The surface this nanobody covers is a patchwork of helices, loops and short stretches of strand, with hydrophobic side chains lying among polar and charged ones. It belongs to a bacterial flavin reductase-like domain-containing protein.

Target sequence: MIKPIDLDRAYRLLNIGATTLVSAAHEGDADIMAAAWATALDLTPCKATVVIDKSHYTRKLIEKSGFFALMIPTAAIAPIVMNLGTVSKNDNPRKLEECGTCLVTLPEYDMPLLEGCAAWIVFRVVPELHNQEAYDLFIGEAVAAFADDRVFVNGRWNFEEAPDDLRTLHYVAGGHFYTIGDALEVPASA

Starting nanobody: QVQLQESGGGLVQAGGSLRLSCAASGTDISDYAIGWYRQAPGKEREFVATINFTGFTSYADSVKGRFTISRDNAKNTVYLQMNSLKPEDTAVYYCAVMEVLHRRPVYWGQGTQVTVSS

This is the structural model for those sequences.
Amino acid sequence: MIKPIDLDRAYRLLNIGATTLVSAAHEGDADIMAAAWATALDLTPCKATVVIDKSHYTRKLIEKSGFFALMIPTAAIAPIVMNLGTVSKNDNPRKLEECGTCLVTLPEYDMPLLEGCAAWIVFRVVPELHNQEAYDLFIGEAVAAFADDRVFVNGRWNFEEAPDDLRTLHYVAGGHFYTIGDALEVPASA
Amino acid sequence: QVQLQESGGGLVQAGGSLRLSCAASGTDISDYAIGWYRQAPGKEREFVATINFTGFTSYADSVKGRFTISRDNAKNTVYLQMNSLKPEDTAVYYCAVMEVLHRRPVYWGQGTQVTVSS
């Protein structure tokens, strides 16, 4: 039965997309934040959007550097995702250590990459100042992408042969996620 | 309507202890991370402690080892146990609730005064 819901809760209907993390760095400073509202914008070249409130420390790094990474966490690190969303580097300069992150830095890129993610995509900001100012919306064009070959094989996600804790997270509210479910195959058209 | 009500403040001698409570109504705090902040006269509000849904905690360096944050979701209440109090802990203490992923609407309590005399 179709039932109305409170508009104050409507945003939660959109939370069940893939949970993401945002990584950024500038001049030796770095931060990672949790984000529920990132999505693809274009195919080739790959572009994405992500909403980052003006209050986030990570946003200051993005605005200075012109780069960010989107990272796709797995169930194995769900507590770390929650910790990263709980602490602001505005409040605690030891955020990344205290949240329990294990970080990798690639020589070509300044932002740290979080171990336990299934995918990492490095973006250059496409400057759209009105969108950034009015809607906190950032557009990025991908310049590099990486994935865990246990769950991203031949250009597609495949979780069926991997441990369950490598499944991606899909946010509900509070401390609650779904993991990505089992594959559903739609038969070829008759 | 979300409302947060702090209690348990007061006057205490240095070295003493207080336990602050923050009771929530109009929402279920199990959906939020919870924080304590404080503001001394003429100073900006500063972070004290936070706790999330899994029991992860983070503390300001100035209170680490002396203060303990905890939550009781069944009572919809968050606590701050303050031990070994010092005169520099004197402030109005506020609780806050926050969305963990992405946008962070913050609801603030009215505050409770803590005064530590030497």

Every structure here is modeled, so read each effect on binding as a prediction, not a measurement. Residues are numbered sequentially along each chain, without an antibody numbering scheme.

At the start, the binder's CDR1 meets target Arg12 and Gly174, CDR2 lies along target Met82 to Val87, and CDR3 reaches target Ala36, Trp37 and Tyr171. Each round mutates the best binder so far, the incumbent.

Problem: Is the D31L and Y32I variant a stronger or weaker binder than the starting design?

Solution: Weaker, by prediction. In CDR1, Leu31 keeps the backbone hydrogen bond to target Gly174 but cannot replace aspartate's salt bridge to target Arg12. Ile32 loses tyrosine's light touch on that arginine, so either mutation could be responsible.

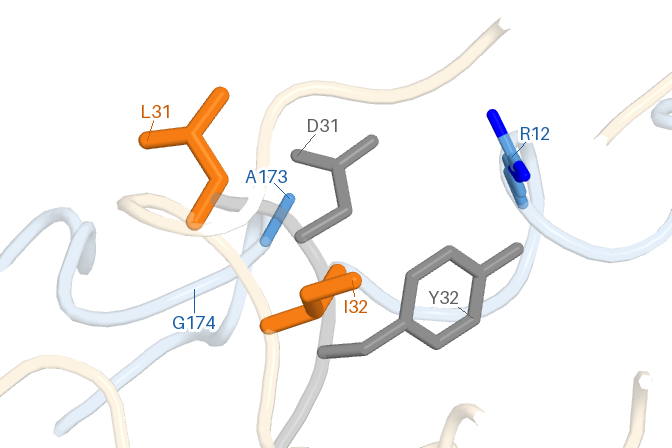
D31L and Y32I beside target Arg12 and Gly174, with old side chains gray, new ones orange and target residues blue. Only one of the repeated predictions is pictured each time, with dashes for its possible hydrogen bonds; only those that persist from model to model count as bonds in the text.

Problem: Would D31L with R103Y hurt the binder's grip?

Solution: No, predicted binding holds about steady, and the incumbent stays. The salt bridge to target Arg12 goes again, but Tyr103 in CDR3 settles against target Gly85, Val87 and Ser88, whereas arginine had no stable partner. That gain may offset both the bridge and some packing lost by binder Thr50 and Leu101.

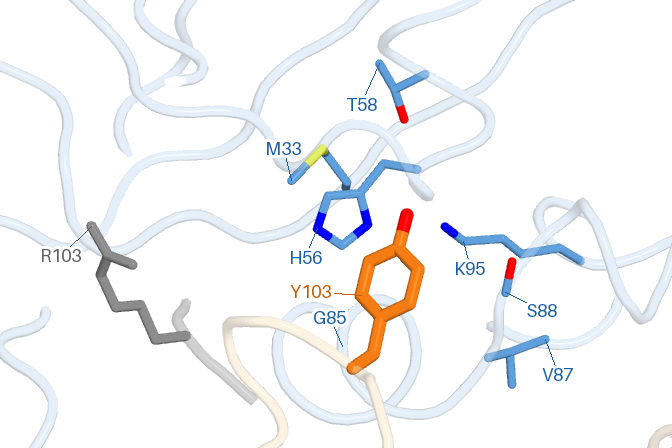
R103Y near target Gly85, Val87 and Ser88, with the old binder overlaid on the new pose.

Problem: With F56L, does the binder become less sticky?

Solution: Yes, it is predicted to be far less sticky. Phe56 in CDR2 rests against target Asn83, Val87, Glu98 and Cys99, and the leucine variant cannot be placed reliably. Leucine is hydrophobic too, which suggests that the ring's broad, flat shape matters.

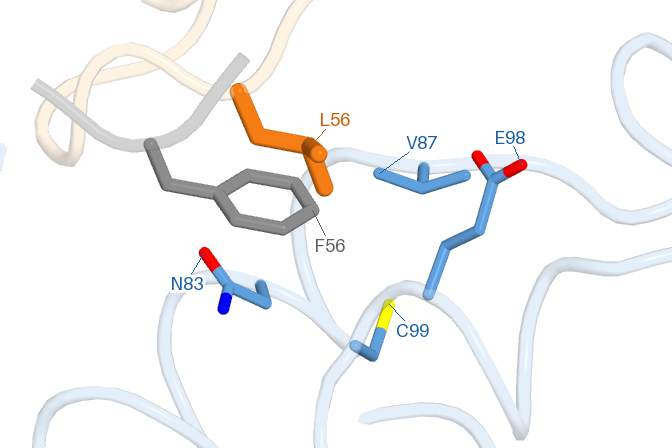
F56L with target Asn83, Val87, Glu98 and Cys99.

Problem: Does Y32T make a stronger or weaker binder?

Solution: Weaker, the prediction says. Binder Tyr32 only grazes target Arg12, and the variant's position is uncertain, so contacts explain little. The ring may help CDR1 hold its shape.

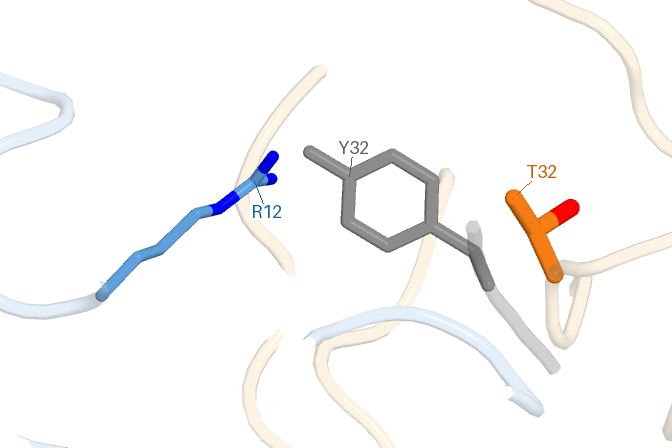
Y32T next to target Arg12.

Problem: Would S58E loosen the binder's hold?

Solution: Yes, it is expected to weaken binding greatly. Ser58 in CDR2 sits against target Val87 and hydrogen-bonds to target Asn92 and Glu98. With glutamate, no dependable binding arrangement emerges, perhaps because a long acidic side chain fits poorly beside the target's own glutamate.

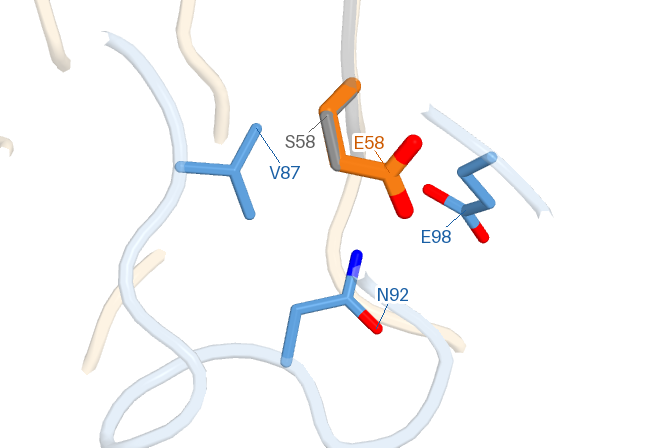
S58E overlaid on the earlier pose, near target Val87, Asn92 and Glu98.

Problem: Do A33I and R103L make the binder less sticky?

Solution: Yes, predicted binding falls sharply. Binder Ala33 just brushes target Thr86, binder Arg103 has no consistent contact, and the variant finds no convincing fit. Isoleucine might crowd a tight spot in CDR1, but the two effects cannot be separated.

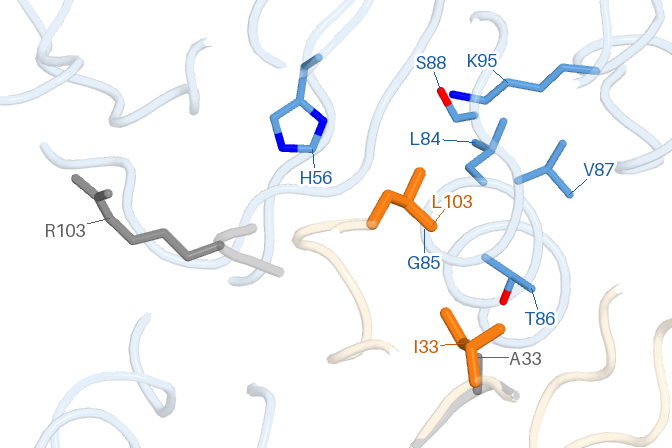
A33I and R103L overlaid on the earlier pose, near target His56, Gly85 and Thr86.

Problem: Is the S30A and L101I variant stronger or weaker than the incumbent?

Solution: Stronger, as computed, and both mutations carry forward. In CDR3, Ile101 keeps leucine's contacts with target Ala36 and Tyr171 while trading target Ala34 and Met82 for Ala35. Its neighbor His102 also gains target Ala36. In CDR1, Ala30 skims the target much as serine did. Isoleucine's branching may suit this alanine-rich patch, though neither mutation is tested alone.

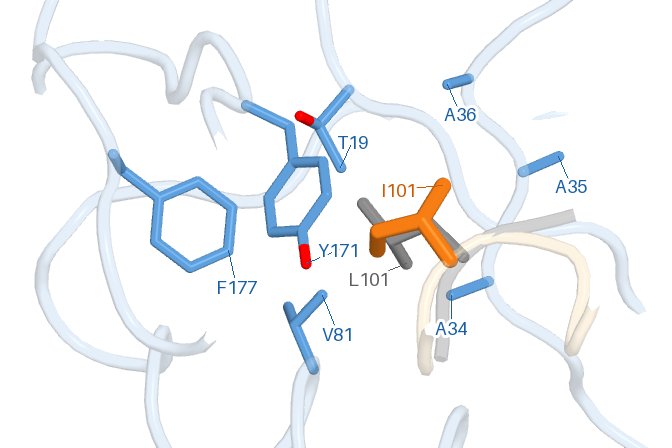
L101I among target Ala34, Ala35, Ala36 and Tyr171.

Problem: Would T54I hurt the binder's grip?

Solution: Yes, modeled binding weakens. Thr54 in CDR2 lightly touches target Asn83, while isoleucine leans on target Pro79. Meanwhile, binder His102 loses target Ala36, so the new hydrophobic contact may come at a cost elsewhere.

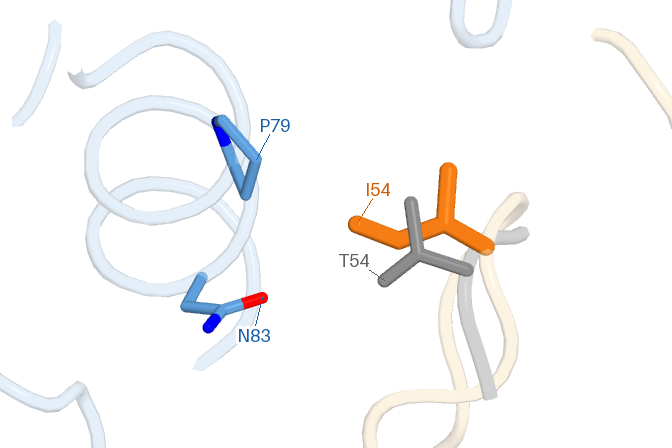
T54I near target Pro79 and Asn83.

Problem: With N52T and F56N, does the binder lose stickiness?

Solution: Yes, a large loss is predicted. Binder Asn52 hydrogen-bonds to target Asn83 and Thr86, and binder Phe56 covers the same stretch. Shortening one and making the other small and polar leaves no trustworthy pose. Losing the ring could be enough, judging by F56L.

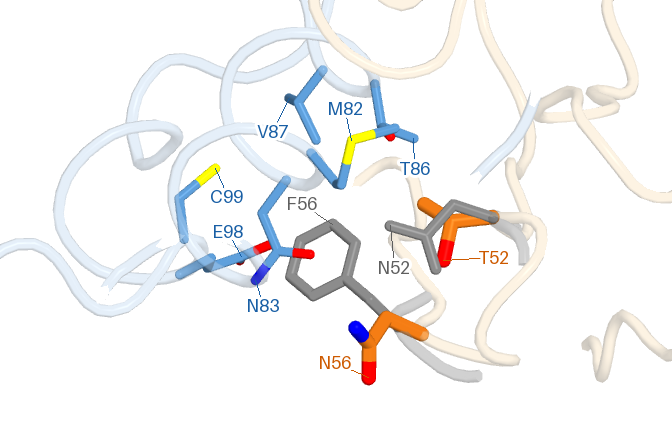
N52T and F56N overlaid on the earlier pose, near target Asn83, Thr86 and Val87.

Problem: Is the I101S variant a stronger or weaker binder?

Solution: Far weaker, by prediction. Binder Ser101 still reaches target Tyr171 but gives up target Ala35 and Ala36. A small hydroxyl side chain probably leaves this nonpolar patch poorly filled.

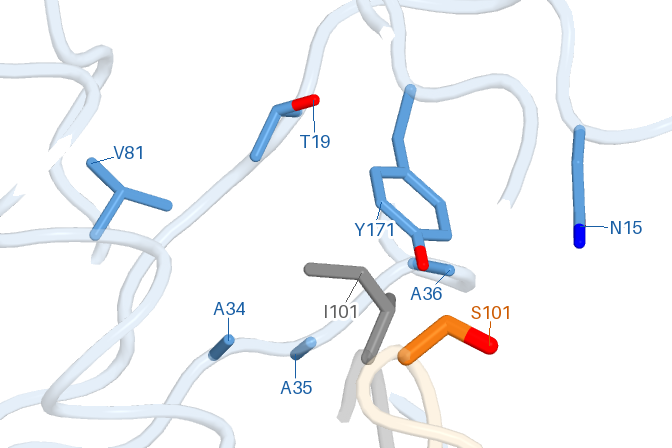
I101S with target Ala35, Ala36 and Tyr171.

Problem: Would T50P with F56Y weaken the binder's hold?

Solution: Yes, computed binding drops. Binder Pro50 loses threonine's contact with target Thr86, and binder Tyr56 retains only target Val87. The salt bridge from framework Lys64 to target Glu98 also disappears. Proline may distort the backbone, or the added hydroxyl may displace the ring.

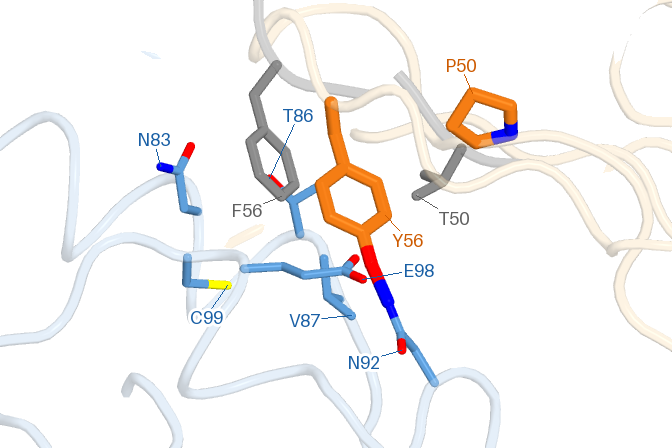
T50P and F56Y near target Thr86, Val87 and Glu98.

Problem: Do F53Q and V100L leave the binder less sticky?

Solution: Yes, less sticky in the prediction. In CDR2, Gln53 keeps target Met82 and Gly174 but loses Gly175. In CDR3, the larger Leu100 adds target Thr86 and Tyr171, yet its neighbor Glu99 loses a salt bridge to target Arg12. The extra packing apparently fails to cover the losses.

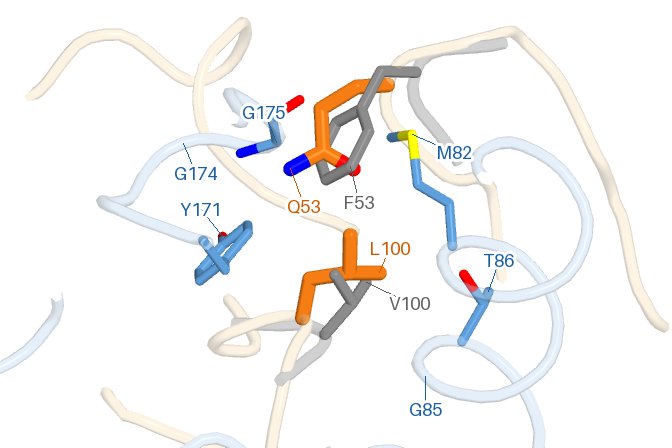
F53Q and V100L with target Met82, Thr86, Tyr171 and Gly174.

Problem: Does F53P give a stronger or weaker binder than the incumbent?

Solution: Stronger, as modeled, and it becomes the incumbent. Binder Pro53 also keeps target Met82 and Gly174 while releasing Gly175. Binder Ile101 gains target Ala34, and binder His102 exchanges contact with target Ala36 for a hydrogen bond to target Asn15. Proline restricts the backbone, so it may steady CDR2 while still offering a nonpolar surface to the methionine.

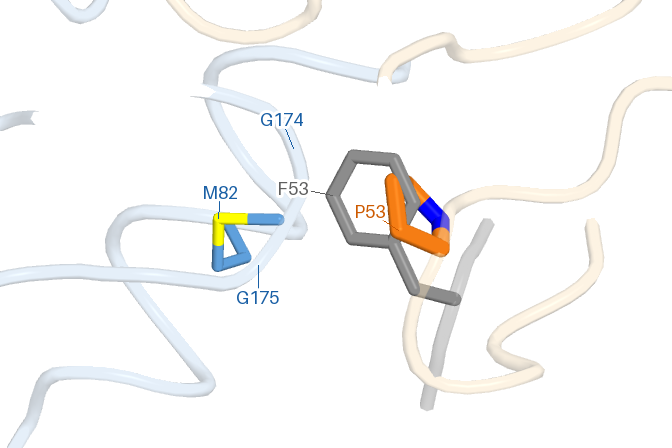
F53P beside target Met82, Gly174 and Gly175.

Problem: Would I101F with H102F hurt the binder's grip?

Solution: Yes, binding is expected to weaken. Binder Phe101 leaves target Ala35 and Ala36 and spreads onto target Val81, Met82, Gly85 and Phe177. Binder Phe102 stays on target Trp37 and adds target Tyr11 and Ala36, but cannot make histidine's hydrogen bond to target Asn15. Shape and polarity may matter more here than bulk.

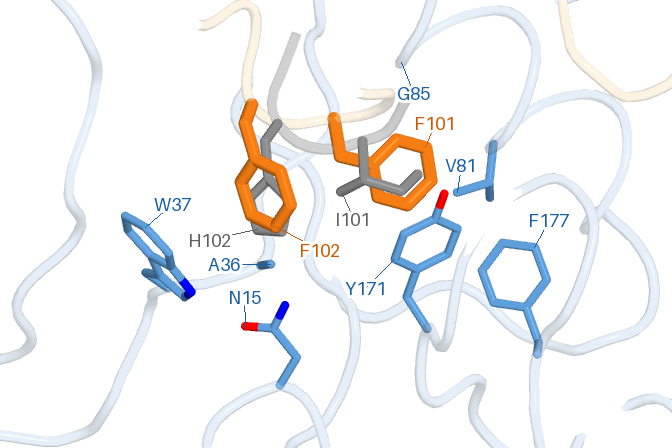
I101F and H102F among target Asn15, Ala36, Trp37 and Phe177.

Problem: With F56A and R103Q, does the binder become less sticky?

Solution: Yes, much less so, by prediction. Binder Ala56 loses the ring's hold on target Asn83, Val87 and Glu98. Binder Arg103 by now engages target His56, Gly85, Ser88 and the Thr86 backbone, whereas glutamine merely brushes His56. Both losses plausibly contribute.

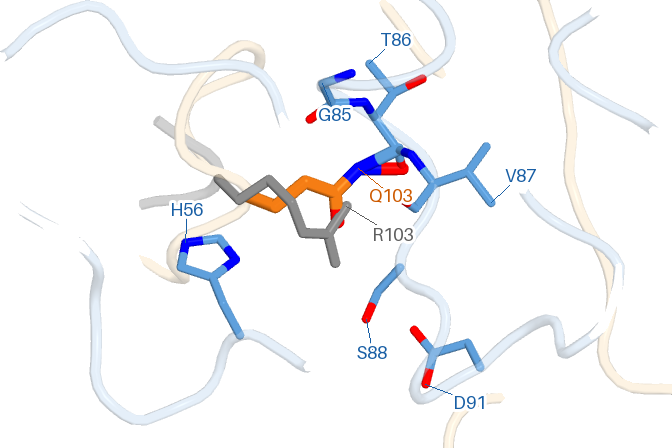
R103Q near target His56, Gly85, Thr86 and Ser88.

Problem: Is the T54I and P105I variant a stronger or weaker binder?

Solution: Stronger, the prediction says, and both mutations are kept. Binder Ile54 nestles against target Pro79 and Met82, where threonine only grazed the methionine. In CDR3, Ile105 loses proline's faint contact with target Tyr11. Binder His102 gives up target Asn15 for a backbone hydrogen bond to target Ala34, and binder Arg103 gains one to target His56.

T54I alone lowers predicted binding in an earlier round, so context seems to matter. Binder Pro53 may now position the isoleucine differently, or removing Pro105 may let CDR3 resettle.

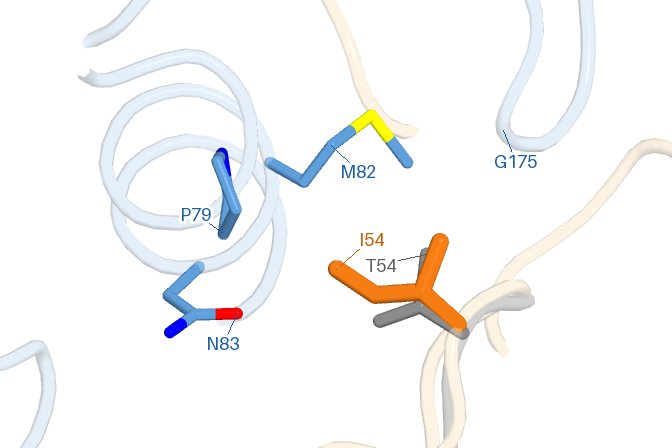
T54I with target Pro79, Met82 and Asn83.

Problem: Would Y59T with I101A loosen the binder's hold?

Solution: Yes, modeled binding weakens. Binder Ala101 keeps target Tyr171 but falls short of target Ala34, Ala35 and Ala36, while Thr59 in CDR2 loses a slight touch on target Asn92. The resemblance to I101S points toward lost hydrophobic filling, without clearing Y59T.

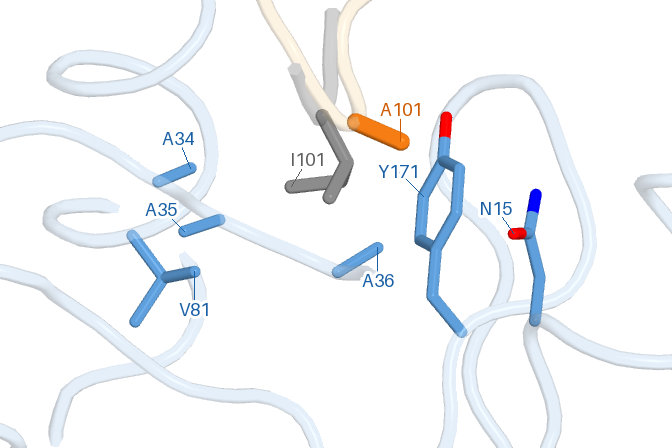
I101A near target Ala34, Ala35, Ala36 and Tyr171.

Problem: Does S58D make the binder less sticky?

Solution: No, it is predicted to be about equally sticky, and the incumbent stays. Binder Asp58 keeps the hydrogen bond to target Asn92 and lies against target Val87, but replaces the bond to target Glu98 with a close approach of like charges. Aspartate is shorter than glutamate, which may explain why it fares better than S58E, although the surrounding binder has changed too.

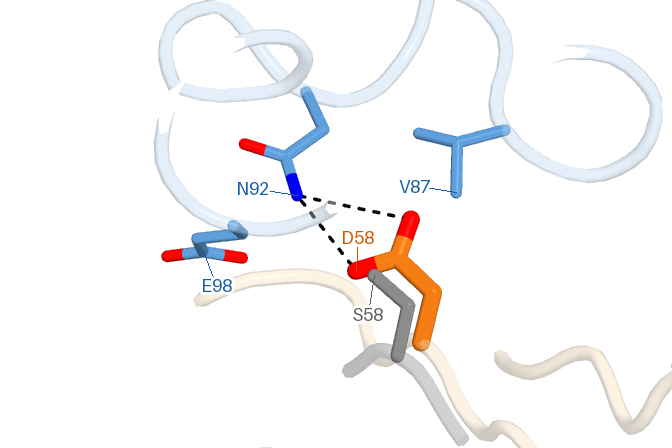
S58D beside target Val87, Asn92 and Glu98.

The best design overall carries S30A, F53P, T54I, L101I and P105I. Its interface is modeled with confidence, and it is predicted to bind far better than the start.

Final nanobody: QVQLQESGGGLVQAGGSLRLSCAASGTDIADYAIGWYRQAPGKEREFVATINPIGFTSYADSVKGRFTISRDNAKNTVYLQMNSLKPEDTAVYYCAVMEVIHRRIVYWGQGTQVTVSS

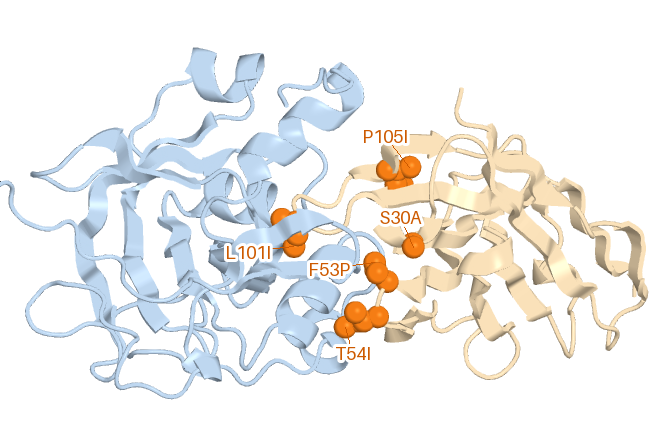
The final complex, with the target pale blue, the binder pale orange and side chains that differ from the start shown as orange spheres.

So what does this target want from a binder? In CDR2, the predictions favor phenylalanine at 56, spread over target Asn83, Val87 and Glu98. Around it, they favor keeping Asn52 for hydrogen bonds to target Asn83 and Thr86, and a short polar residue at 58 facing target Asn92. Binder Pro53 suits target Met82, while Ile54 is favored only in the company of Pro53 and Ile105.

In CDR3, the predictions favor a medium-sized, branched hydrophobic residue at 101, between target Ala34 to Ala36 and Tyr171. The best design also keeps His102 against target Trp37 and Arg103 along target Gly85 to Ser88. Complementary charges complete the interface, including binder Asp31 with target Arg12 and binder Lys64 with target Glu98.

The predictions argue most clearly against losing the ring at binder position 56, or placing serine at 101, glutamate at 58 or threonine at 32. They also give no support to bulk for its own sake, since variants with larger side chains at 100 to 102 gain contacts there yet are predicted to bind more weakly.